# Nanobody substitutions against the AbiEi antitoxin N-terminal domain-containing protein

The target is the transcriptional regulator AbiEi antitoxin N-terminal domain-containing protein from the Pseudomonas aeruginosa group.

Target sequence: MTRLKLIRVLNELAAQGIWCISHRNLGRLFGEAGKGLTVALARHSKDQLITRLGKGFYLVPNAPRPLNHLEQLANWLRPDDWFYLSLESALHEADWISQIPNRLTFMTSGRSYVYDTSVGIIEFVHTERSPDEWLPQTRLNDFRGIRIAPPELALQDLKRVGRNLDLVRPEDERD

Starting nanobody, numbered sequentially rather than by an antibody scheme: EVQLVESGGGLVQAGGSLRLSCVASGIILDDSKLAWYRQPPGNERDWVATIGSRSGLYADSVKGRFTVSRDNAKNTLYLQMNSLEPEDTATYYCWDAPFAIWGQGTLVTVSS

This is the structural model for those sequences.
Amino acid sequence: MTRLKLIRVLNELAAQGIWCISHRNLGRLFGEAGKGLTVALARHSKDQLITRLGKGFYLVPNAPRPLNHLEQLANWLRPDDWFYLSLESALHEADWISQIPNRLTFMTSGRSYVYDTSVGIIEFVHTERSPDEWLPQTRLNDFRGIRIAPPELALQDLKRVGRNLDLVRPEDERD
Amino acid sequence: EVQLVESGGGLVQAGGSLRLSCVASGIILDDSKLAWYRQPPGNERDWVATIGSRSGLYADSVKGRFTVSRDNAKNTLYLQMNSLEPEDTATYYCWDAPFAIWGQGTLVTVSS
Repeated sequence: MTRLKLIRVLNELAAQGIWCISHRNLGRLFGEAGKGLTVALARHSKDQLITRLGKGFYLVPNAPRPLNHLEQLANWLRPDDWFYLSLESALHEADWISQIPNRLTFMTSGRSYVYDTSVGIIEFVHTERSPDEWLPQTRLNDFRGIRIAPPELALQDLKRVGRNLDLVRPEDERD
Repeated sequence: EVQLVESGGGLVQAGGSLRLSCVASGIILDDSKLAWYRQPPGNERDWVATIGSRSGLYADSVKGRFTVSRDNAKNTLYLQMNSLEPEDTATYYCWDAPFAIWGQGTLVTVSS
């Protein structure tokens, strides 16, 4: 990929509200792959035309980030895994935990992992629950682009994980 | 700004088939989750199917009858609906998970 072609594509992505893009999708947009793509992106990153976010993702310069950018990133990080907001994040949103979490916490069909990025922290925790089990229990938040556990399910998940149970409000002090 | 436009809805007899299309005005990324939802008259939106980069997941009510697919070169999501039942009557919406964007919907009416 040439410098001028990269700038044109990045400006088009920004105009479409794409503030973050994977190595794979850049390759698709340029018709490039393999070591040649990796070397070209490394060169352009060194020249500050594009910035690495990590985990094969790049920041698109001058693209504004919406309020739901962490939810967007979660969906881009896990295109083939299913997940729902649970644990401390879901419990805090339901006011069952007073402490403000420093991350979004998800149960997922995929591997457990913490993505600590320059734009925020996303934690995925593996669950053996199938989509047929948790889909009926969760609700889509269509503005955030994610499914959210009710506090009862989020607490069951927190108990299975076995952490931060001391932060949960006693049952007689909950809504 | 990305916009989604559904088409292919209409009136069909029970046991019939329809193919819905959803065309995006922007670039569909290979790592976007795309989904179909439906809203029966007087009811809330229900999830129908989701497709990631490789395979789809389906609601129990449509498994074996509906197939979701995508053509990223054409920025298009498809829903093939077979063996339609009157209970499938709804407005069908496509949805792009990362952008949290809905289309305006296409009406499917299945007559008995």

Every structure here, and every gain, loss or tie in binding, is computed rather than measured.

## Step 1: D30T and P98Y

What the D30T and P98Y variant does to predicted binding, relative to the starting design, is essentially nothing. In CDR1, D30 forms a salt bridge with target R28. Threonine gives that up but adds a hydrogen bond to target N25. In CDR3, tyrosine keeps proline's contacts with target Q72 and W76, loses N75, and hydrogen-bonds to the backbone of target C20. Gains and losses may cancel, and the starting design remains the running best.

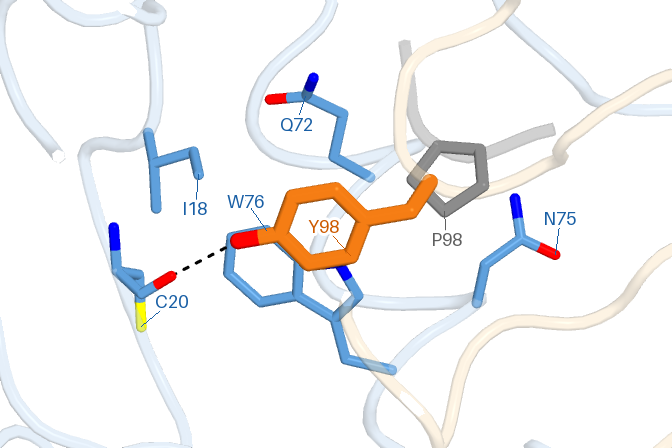
P98Y beside target C20, Q72, N75 and W76, with the old side chain gray, the new one orange and target residues blue. The close-ups each come from a single predicted structure, whose polar contacts are dashed; the discussion ignores those that don't recur across predictions.

## Step 2: K33I

Carrying K33I, the modelled complex appears less stable than the running best. K33, in CDR1, hydrogen-bonds to the backbone of target R78 and D81 and rests against P79. Isoleucine touches target N75 and P79, but its hydrocarbon side chain cannot donate hydrogen bonds, which probably explains the loss. Lysine stays.

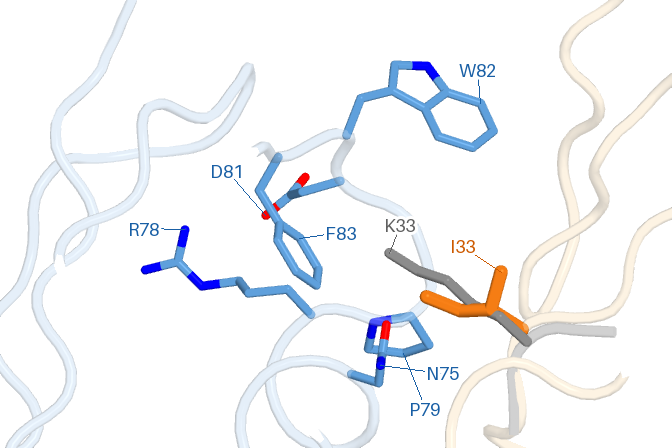
K33I with target N75, R78, P79 and D81.

## Step 3: D31G, T50M and P98N

D31G, T50M and P98N, when placed in the running best, favorably shift predicted binding. In CDR2, T50 only grazes target W82, whereas the longer, nonpolar methionine lies against both W82 and L135. Glycine at CDR1 position 31 gives up aspartate's hydrogen bonds to target S22 and N25, and N98 keeps the same contacts as proline. Binder R54 also gains a salt bridge with target D80. The added hydrophobic contact is a plausible cause, but no substitution is tested alone. All three enter the running best.

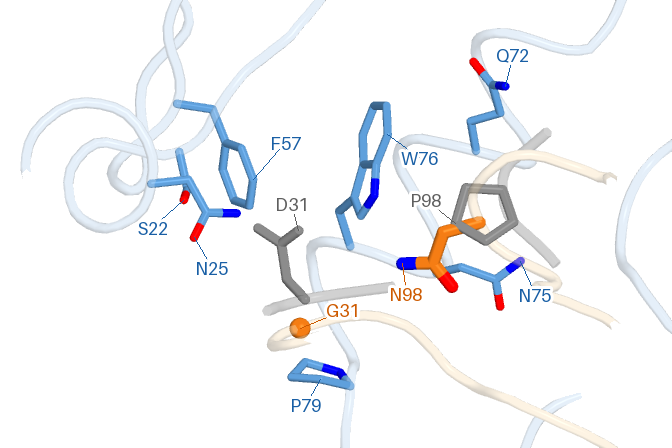
P98N and D31G with target S22, N25, Q72, N75, W76 and P79.

## Step 4: I28F

The binder bearing I28F outperforms the running best in the prediction. Isoleucine at this CDR1 position lies against target N25, while phenylalanine reaches N25, R28 and L29. The broad ring seems to cover more of this helix, meeting both an arginine side chain and a nonpolar leucine. I28F is carried forward.

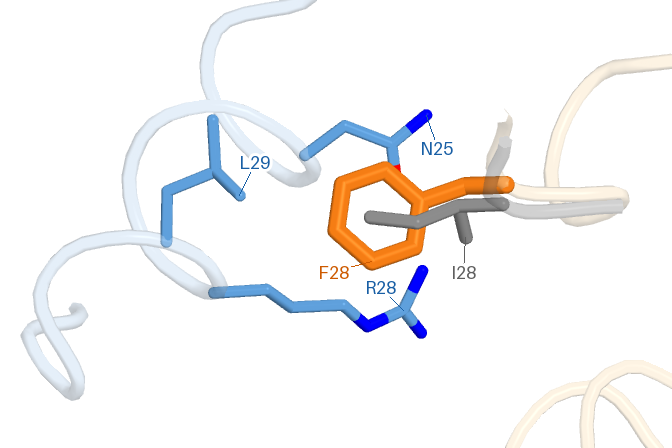
I28F with target N25, R28 and L29.

## Step 5: G52Q

Given G52Q, the model would expect diminished binding. G52, in CDR2, sits lightly against target P79, D80 and W82. Glutamine hydrogen-bonds to the backbone of target R78 and D81, but the nanobody settles differently: its F28 leaves target N25 and L29, and its D30 loses a backbone hydrogen bond to N25. There may be too little room for the side chain, and glycine is kept.

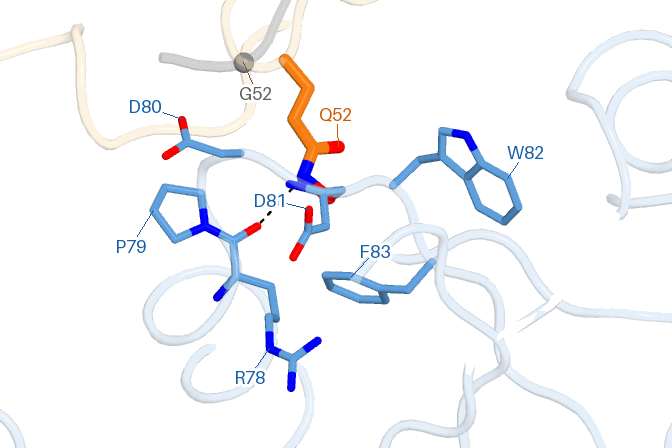
G52Q with target R78, P79, D80, D81 and W82.

## Step 6: F28Y and D30K

What the F28Y and D30K variant does to predicted binding is reduce it. Tyrosine keeps phenylalanine's contacts with target R28 and L29 but loses N25. Lysine gives up aspartate's salt bridge to target R28 and backbone bond to N25, and puts a positive charge near target R24. Binder R54 also loses its bonds to target D80. Charge repulsion is a likely contributor, though this step cannot separate the two substitutions. Neither is kept.

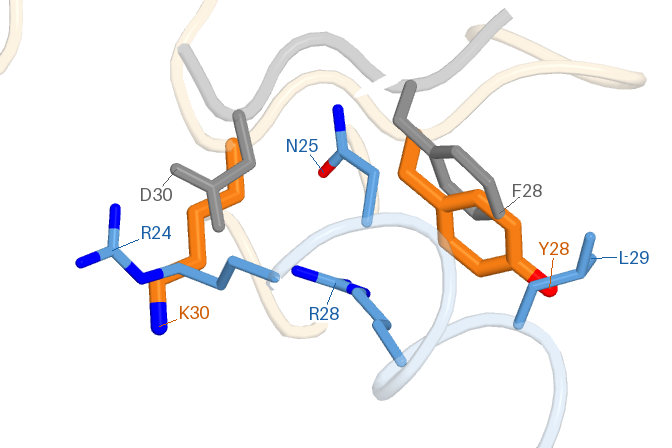
D30K and F28Y with target R24, N25, R28 and L29.

## Step 7: K33R

Carrying K33R, the modelled complex appears less stable than the running best. Arginine preserves the charge and the hydrogen bonds to the backbone of target R78 and D81, and adds one to N75. However, it loses lysine's contact with target P79, and binder R54 loses its salt bridge and backbone bond to target D80. The bulkier guanidinium group may disturb the fit along this loop, so charge alone seems insufficient. K33 remains.

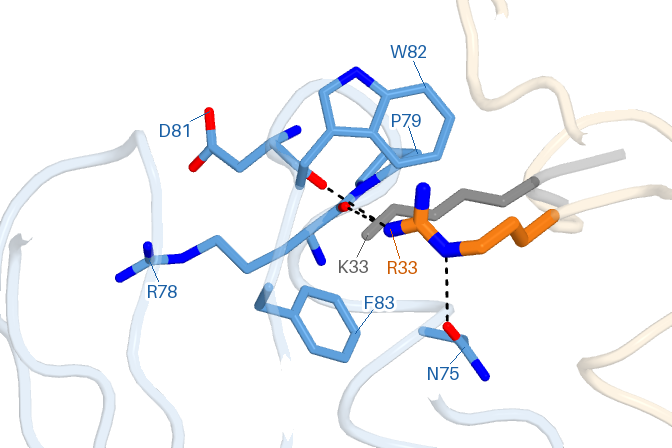
K33R with target N75, R78, P79, D81 and W82.

## Step 8: G56A and N98T

G56A and N98T, when placed in the running best, favorably shift predicted binding. CDR2 position 56 has no lasting target contact as either glycine or alanine, and T98 lies against target N75 and W76 just as asparagine does. Elsewhere, binder S55 gains a hydrogen bond to target W82, while binder Y37 loses one to target R147. These contacts do not clearly explain the gain. Both substitutions join the running best.

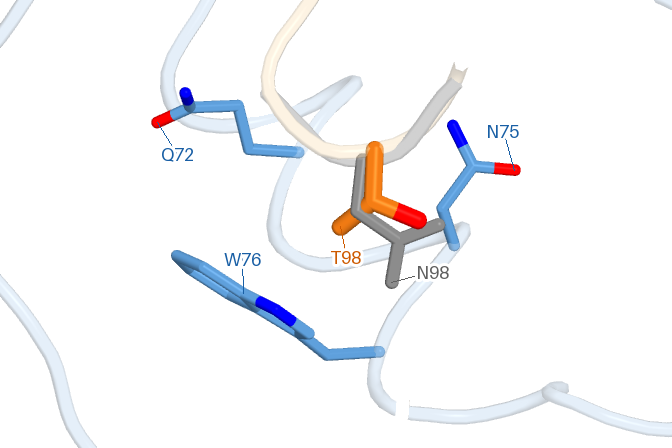
N98T with target Q72, N75 and W76.

## Step 9: F28W, D30S and A97I

The binder bearing F28W, D30S and A97I is predicted to underperform the running best by a wide margin. Tryptophan retains only L29 of the target residues that phenylalanine covers. Serine hydrogen-bonds to target R28 but cannot replace aspartate's salt bridges, which in the running best reach both R24 and R28. At CDR3 position 97, isoleucine only brushes target N75 and G145, as alanine does. The weakened CDR1 contacts probably matter, but no single substitution can be blamed, and all are dropped.

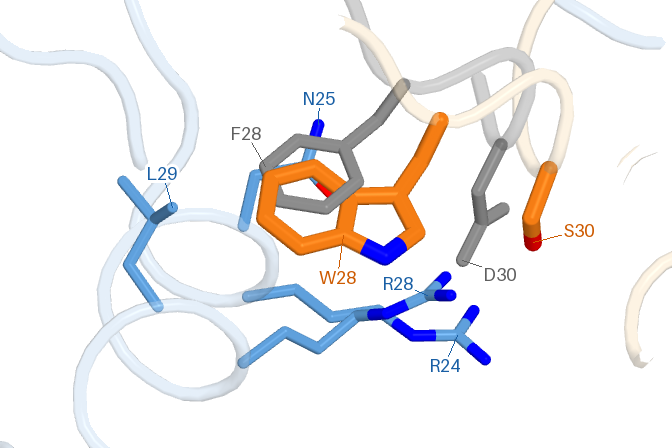
D30S and F28W with target R24, N25, R28 and L29.

## Step 10: L57Y

Given L57Y, the model would expect greatly diminished binding. Leucine and tyrosine at this CDR2 position both lie against target W82 and P131, and the changes elsewhere look harmless. The contacts do not account for so large a loss, although the longer, rigid ring may fit less well. Leucine stays.

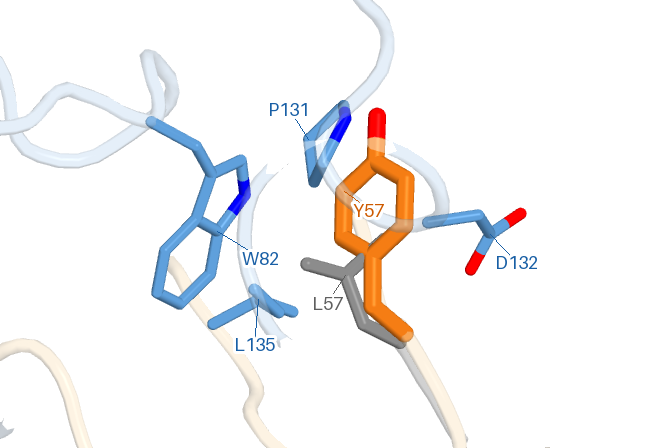
L57Y with target W82, P131, D132 and L135.

## Step 11: A100G

What the A100G variant does to predicted binding is reduce it sharply. A100, in CDR3, lightly touches target N68, D142, F143 and G145, and glycine retains only a faint contact with D142. Binder W102 also loses contact with target L140, and binder M50 with target L135. The methyl group may fill a small space and steady a loop that glycine makes more flexible. Alanine is retained.

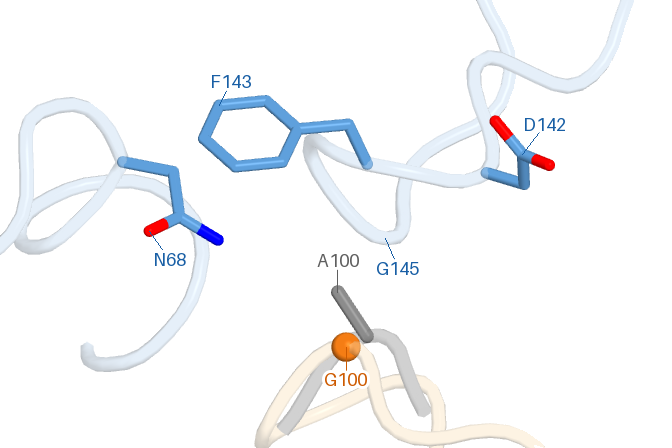
A100G with target N68, D142, F143 and G145.

## Step 12: G52R

Carrying G52R, the modelled complex appears much less stable than the running best. Where glycine makes only slight contact, arginine presses against target D80, D81 and W82 and hydrogen-bonds to the D80 backbone. As with glutamine, the nanobody is displaced, pulling its F28 off target N25 and L29 and breaking its D30 backbone bond to N25. New local contacts apparently cannot repay the disruption of CDR1. G52 stays.

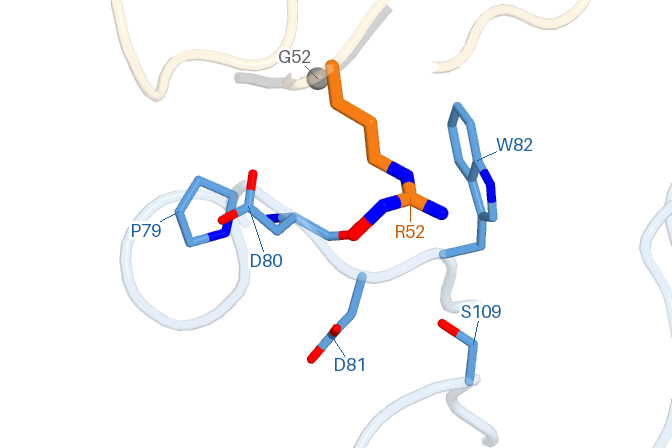
G52R with target P79, D80, D81 and W82.

## Step 13: K33E

K33E, when placed in the running best, shifts predicted binding very unfavorably. The model finds no reliable placement for this variant, so its contacts cannot be described. Glutamate cannot donate lysine's hydrogen bonds to the backbone of target R78 and D81, and its negative charge would probably be unwelcome near target D80 and D81. It is discarded.

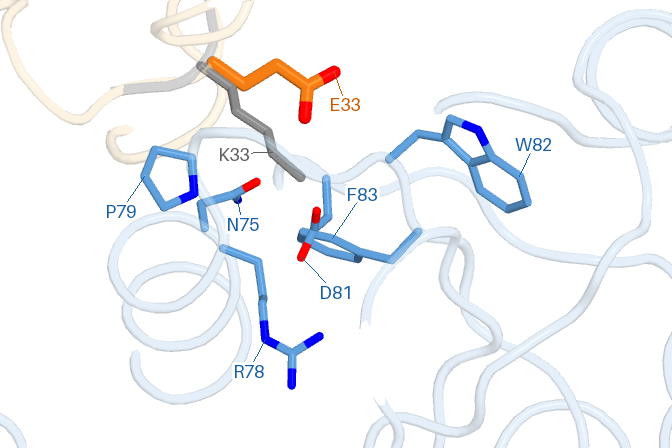
K33E with target N75, R78, P79 and D81.

## Step 14: D30K

The binder bearing D30K alone falls far below the running best in the prediction. Aspartate's salt bridges to target R24 and R28 and its backbone bond to N25 disappear, and lysine finds no stable partner. The nanobody moves, with its F28 leaving target N25 and L29 and its M50 leaving target L135. This supports the inference from step 6 that the arginine pair disfavors a positive charge. D30 is kept.

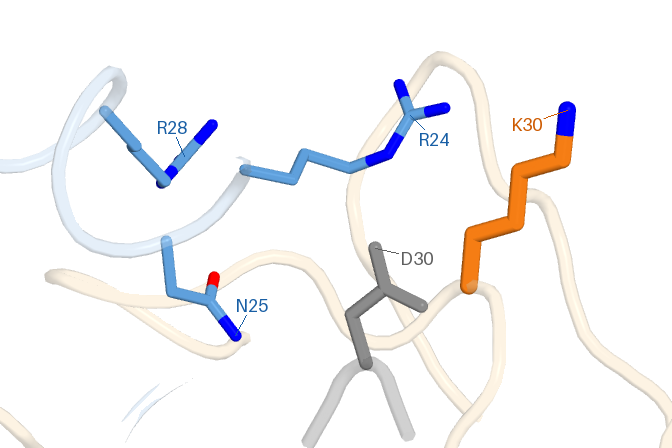
D30K with target R24, N25 and R28.

## Step 15: S55N and F99A

Given S55N and F99A, the model would expect essentially unaltered binding. In CDR2, asparagine trades serine's hydrogen bond to target W82 for one to the D80 backbone, and lies against both residues. In CDR3, alanine loses phenylalanine's contact with target W76 and only grazes Q72. Either both changes are minor or one offsets the other. The running best is unchanged.

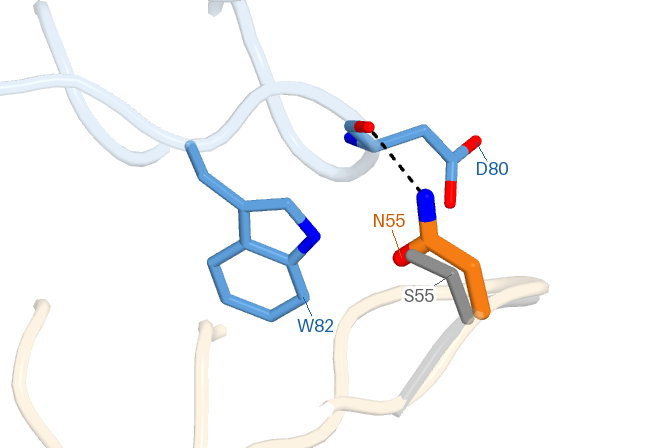
S55N with target D80 and W82.

## Step 16: D30E

What the D30E variant does to predicted binding is essentially nothing. Glutamate keeps the salt bridges to target R24 and R28 and the backbone bond to N25, though it rests against R24 instead of R28. The flexible arginines seem to accommodate either length of acidic side chain. The running best keeps aspartate.

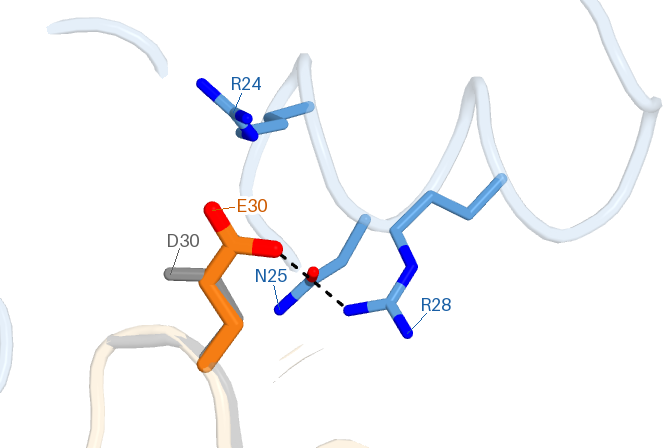
D30E with target R24, N25 and R28.

## Step 17: I27M

Carrying I27M, the modelled complex appears as stable as the running best. I27, in CDR1, only skims target I18, and methionine makes no persistent contact, so there is probably little to lose here. The substitution is not adopted.

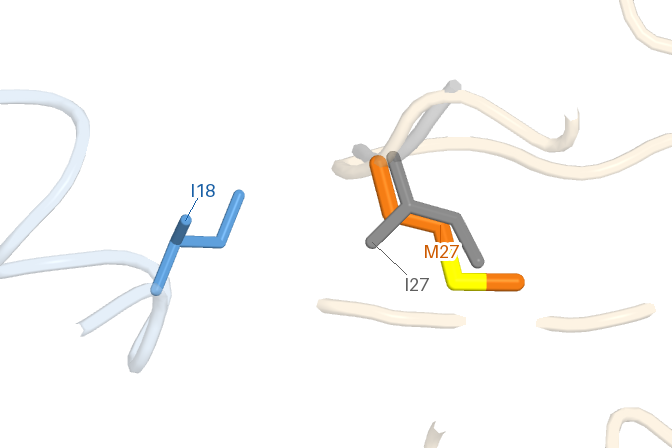
I27M with target I18.

## Step 18: K33F, G52N and S53K

K33F, G52N and S53K, when placed in the running best, shift predicted binding very unfavorably. Phenylalanine meets target W82 but loses lysine's hydrogen bonds to the R78 and D81 backbone. Asparagine fills the space beside target P79, D80 and W82 that glycine leaves open. Lysine at CDR2 position 53 keeps the backbone bond to target P79 but loses serine's bonds to D80. Binder D30 and R54 also lose backbone bonds to the target. The result fits earlier steps at positions 33 and 52, though the individual effects cannot be separated. None is kept.

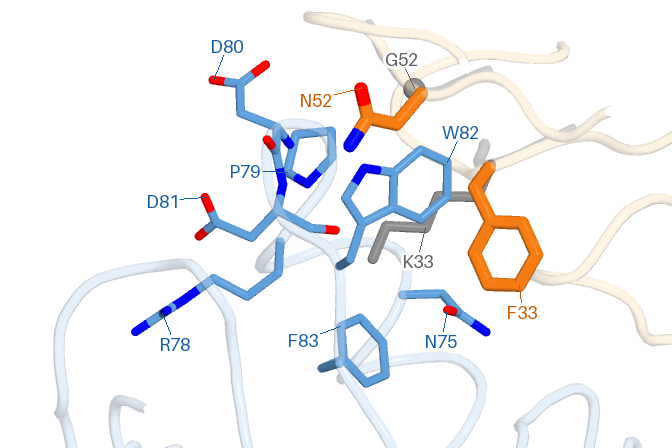
K33F and G52N with target R78, P79, D80, D81 and W82.

## The best design

The overall best comes from step 8 and carries I28F, D31G, T50M, G56A and P98T relative to the start. It is predicted to bind far better than the starting design, and its interface is modelled with confidence.

Final nanobody sequence: EVQLVESGGGLVQAGGSLRLSCVASGIFLDGSKLAWYRQPPGNERDWVAMIGSRSALYADSVKGRFTVSRDNAKNTLYLQMNSLEPEDTATYYCWDATFAIWGQGTLVTVSS

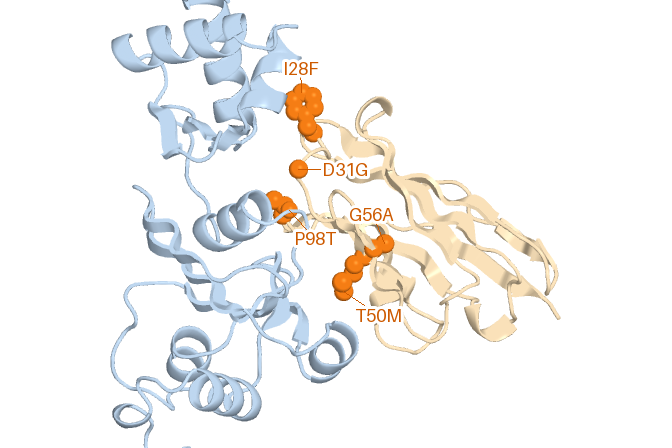
The whole final complex, with the target pale blue, the binder pale orange and the side chains that differ from the start as orange spheres.

## What this target wants from a binder

Along the target helix bearing R24, N25, R28 and L29, the predictions favor phenylalanine at binder position 28 and an acid, D or E, at 30. Lysine at 30 is strongly disfavored, while threonine ties in an early paired substitution. Tyrosine and tryptophan at 28 appear only in losing combinations.

At the target loop from R78 to W82, the predictions favor lysine at binder position 33 to hydrogen-bond to the backbone, and even arginine falls short. They favor glycine at 52, where long side chains displace the nanobody. Binder S53 and R54 add hydrogen bonds to this loop.

Nonpolar contacts carry much of the rest. Binder M50, L57 and W47 cover target W82, P131 and L135, while binder Y37, W95 and W102 gather around target L140, and binder T98 and F99 meet target W76. The predictions favor leucine over tyrosine at 57 and alanine over glycine at 100. Position 27 accepts methionine, and S55N with F99A is tolerated as a pair. Overall, they favor added nonpolar contact that preserves the binding orientation, and disfavor new contacts that cost existing ones.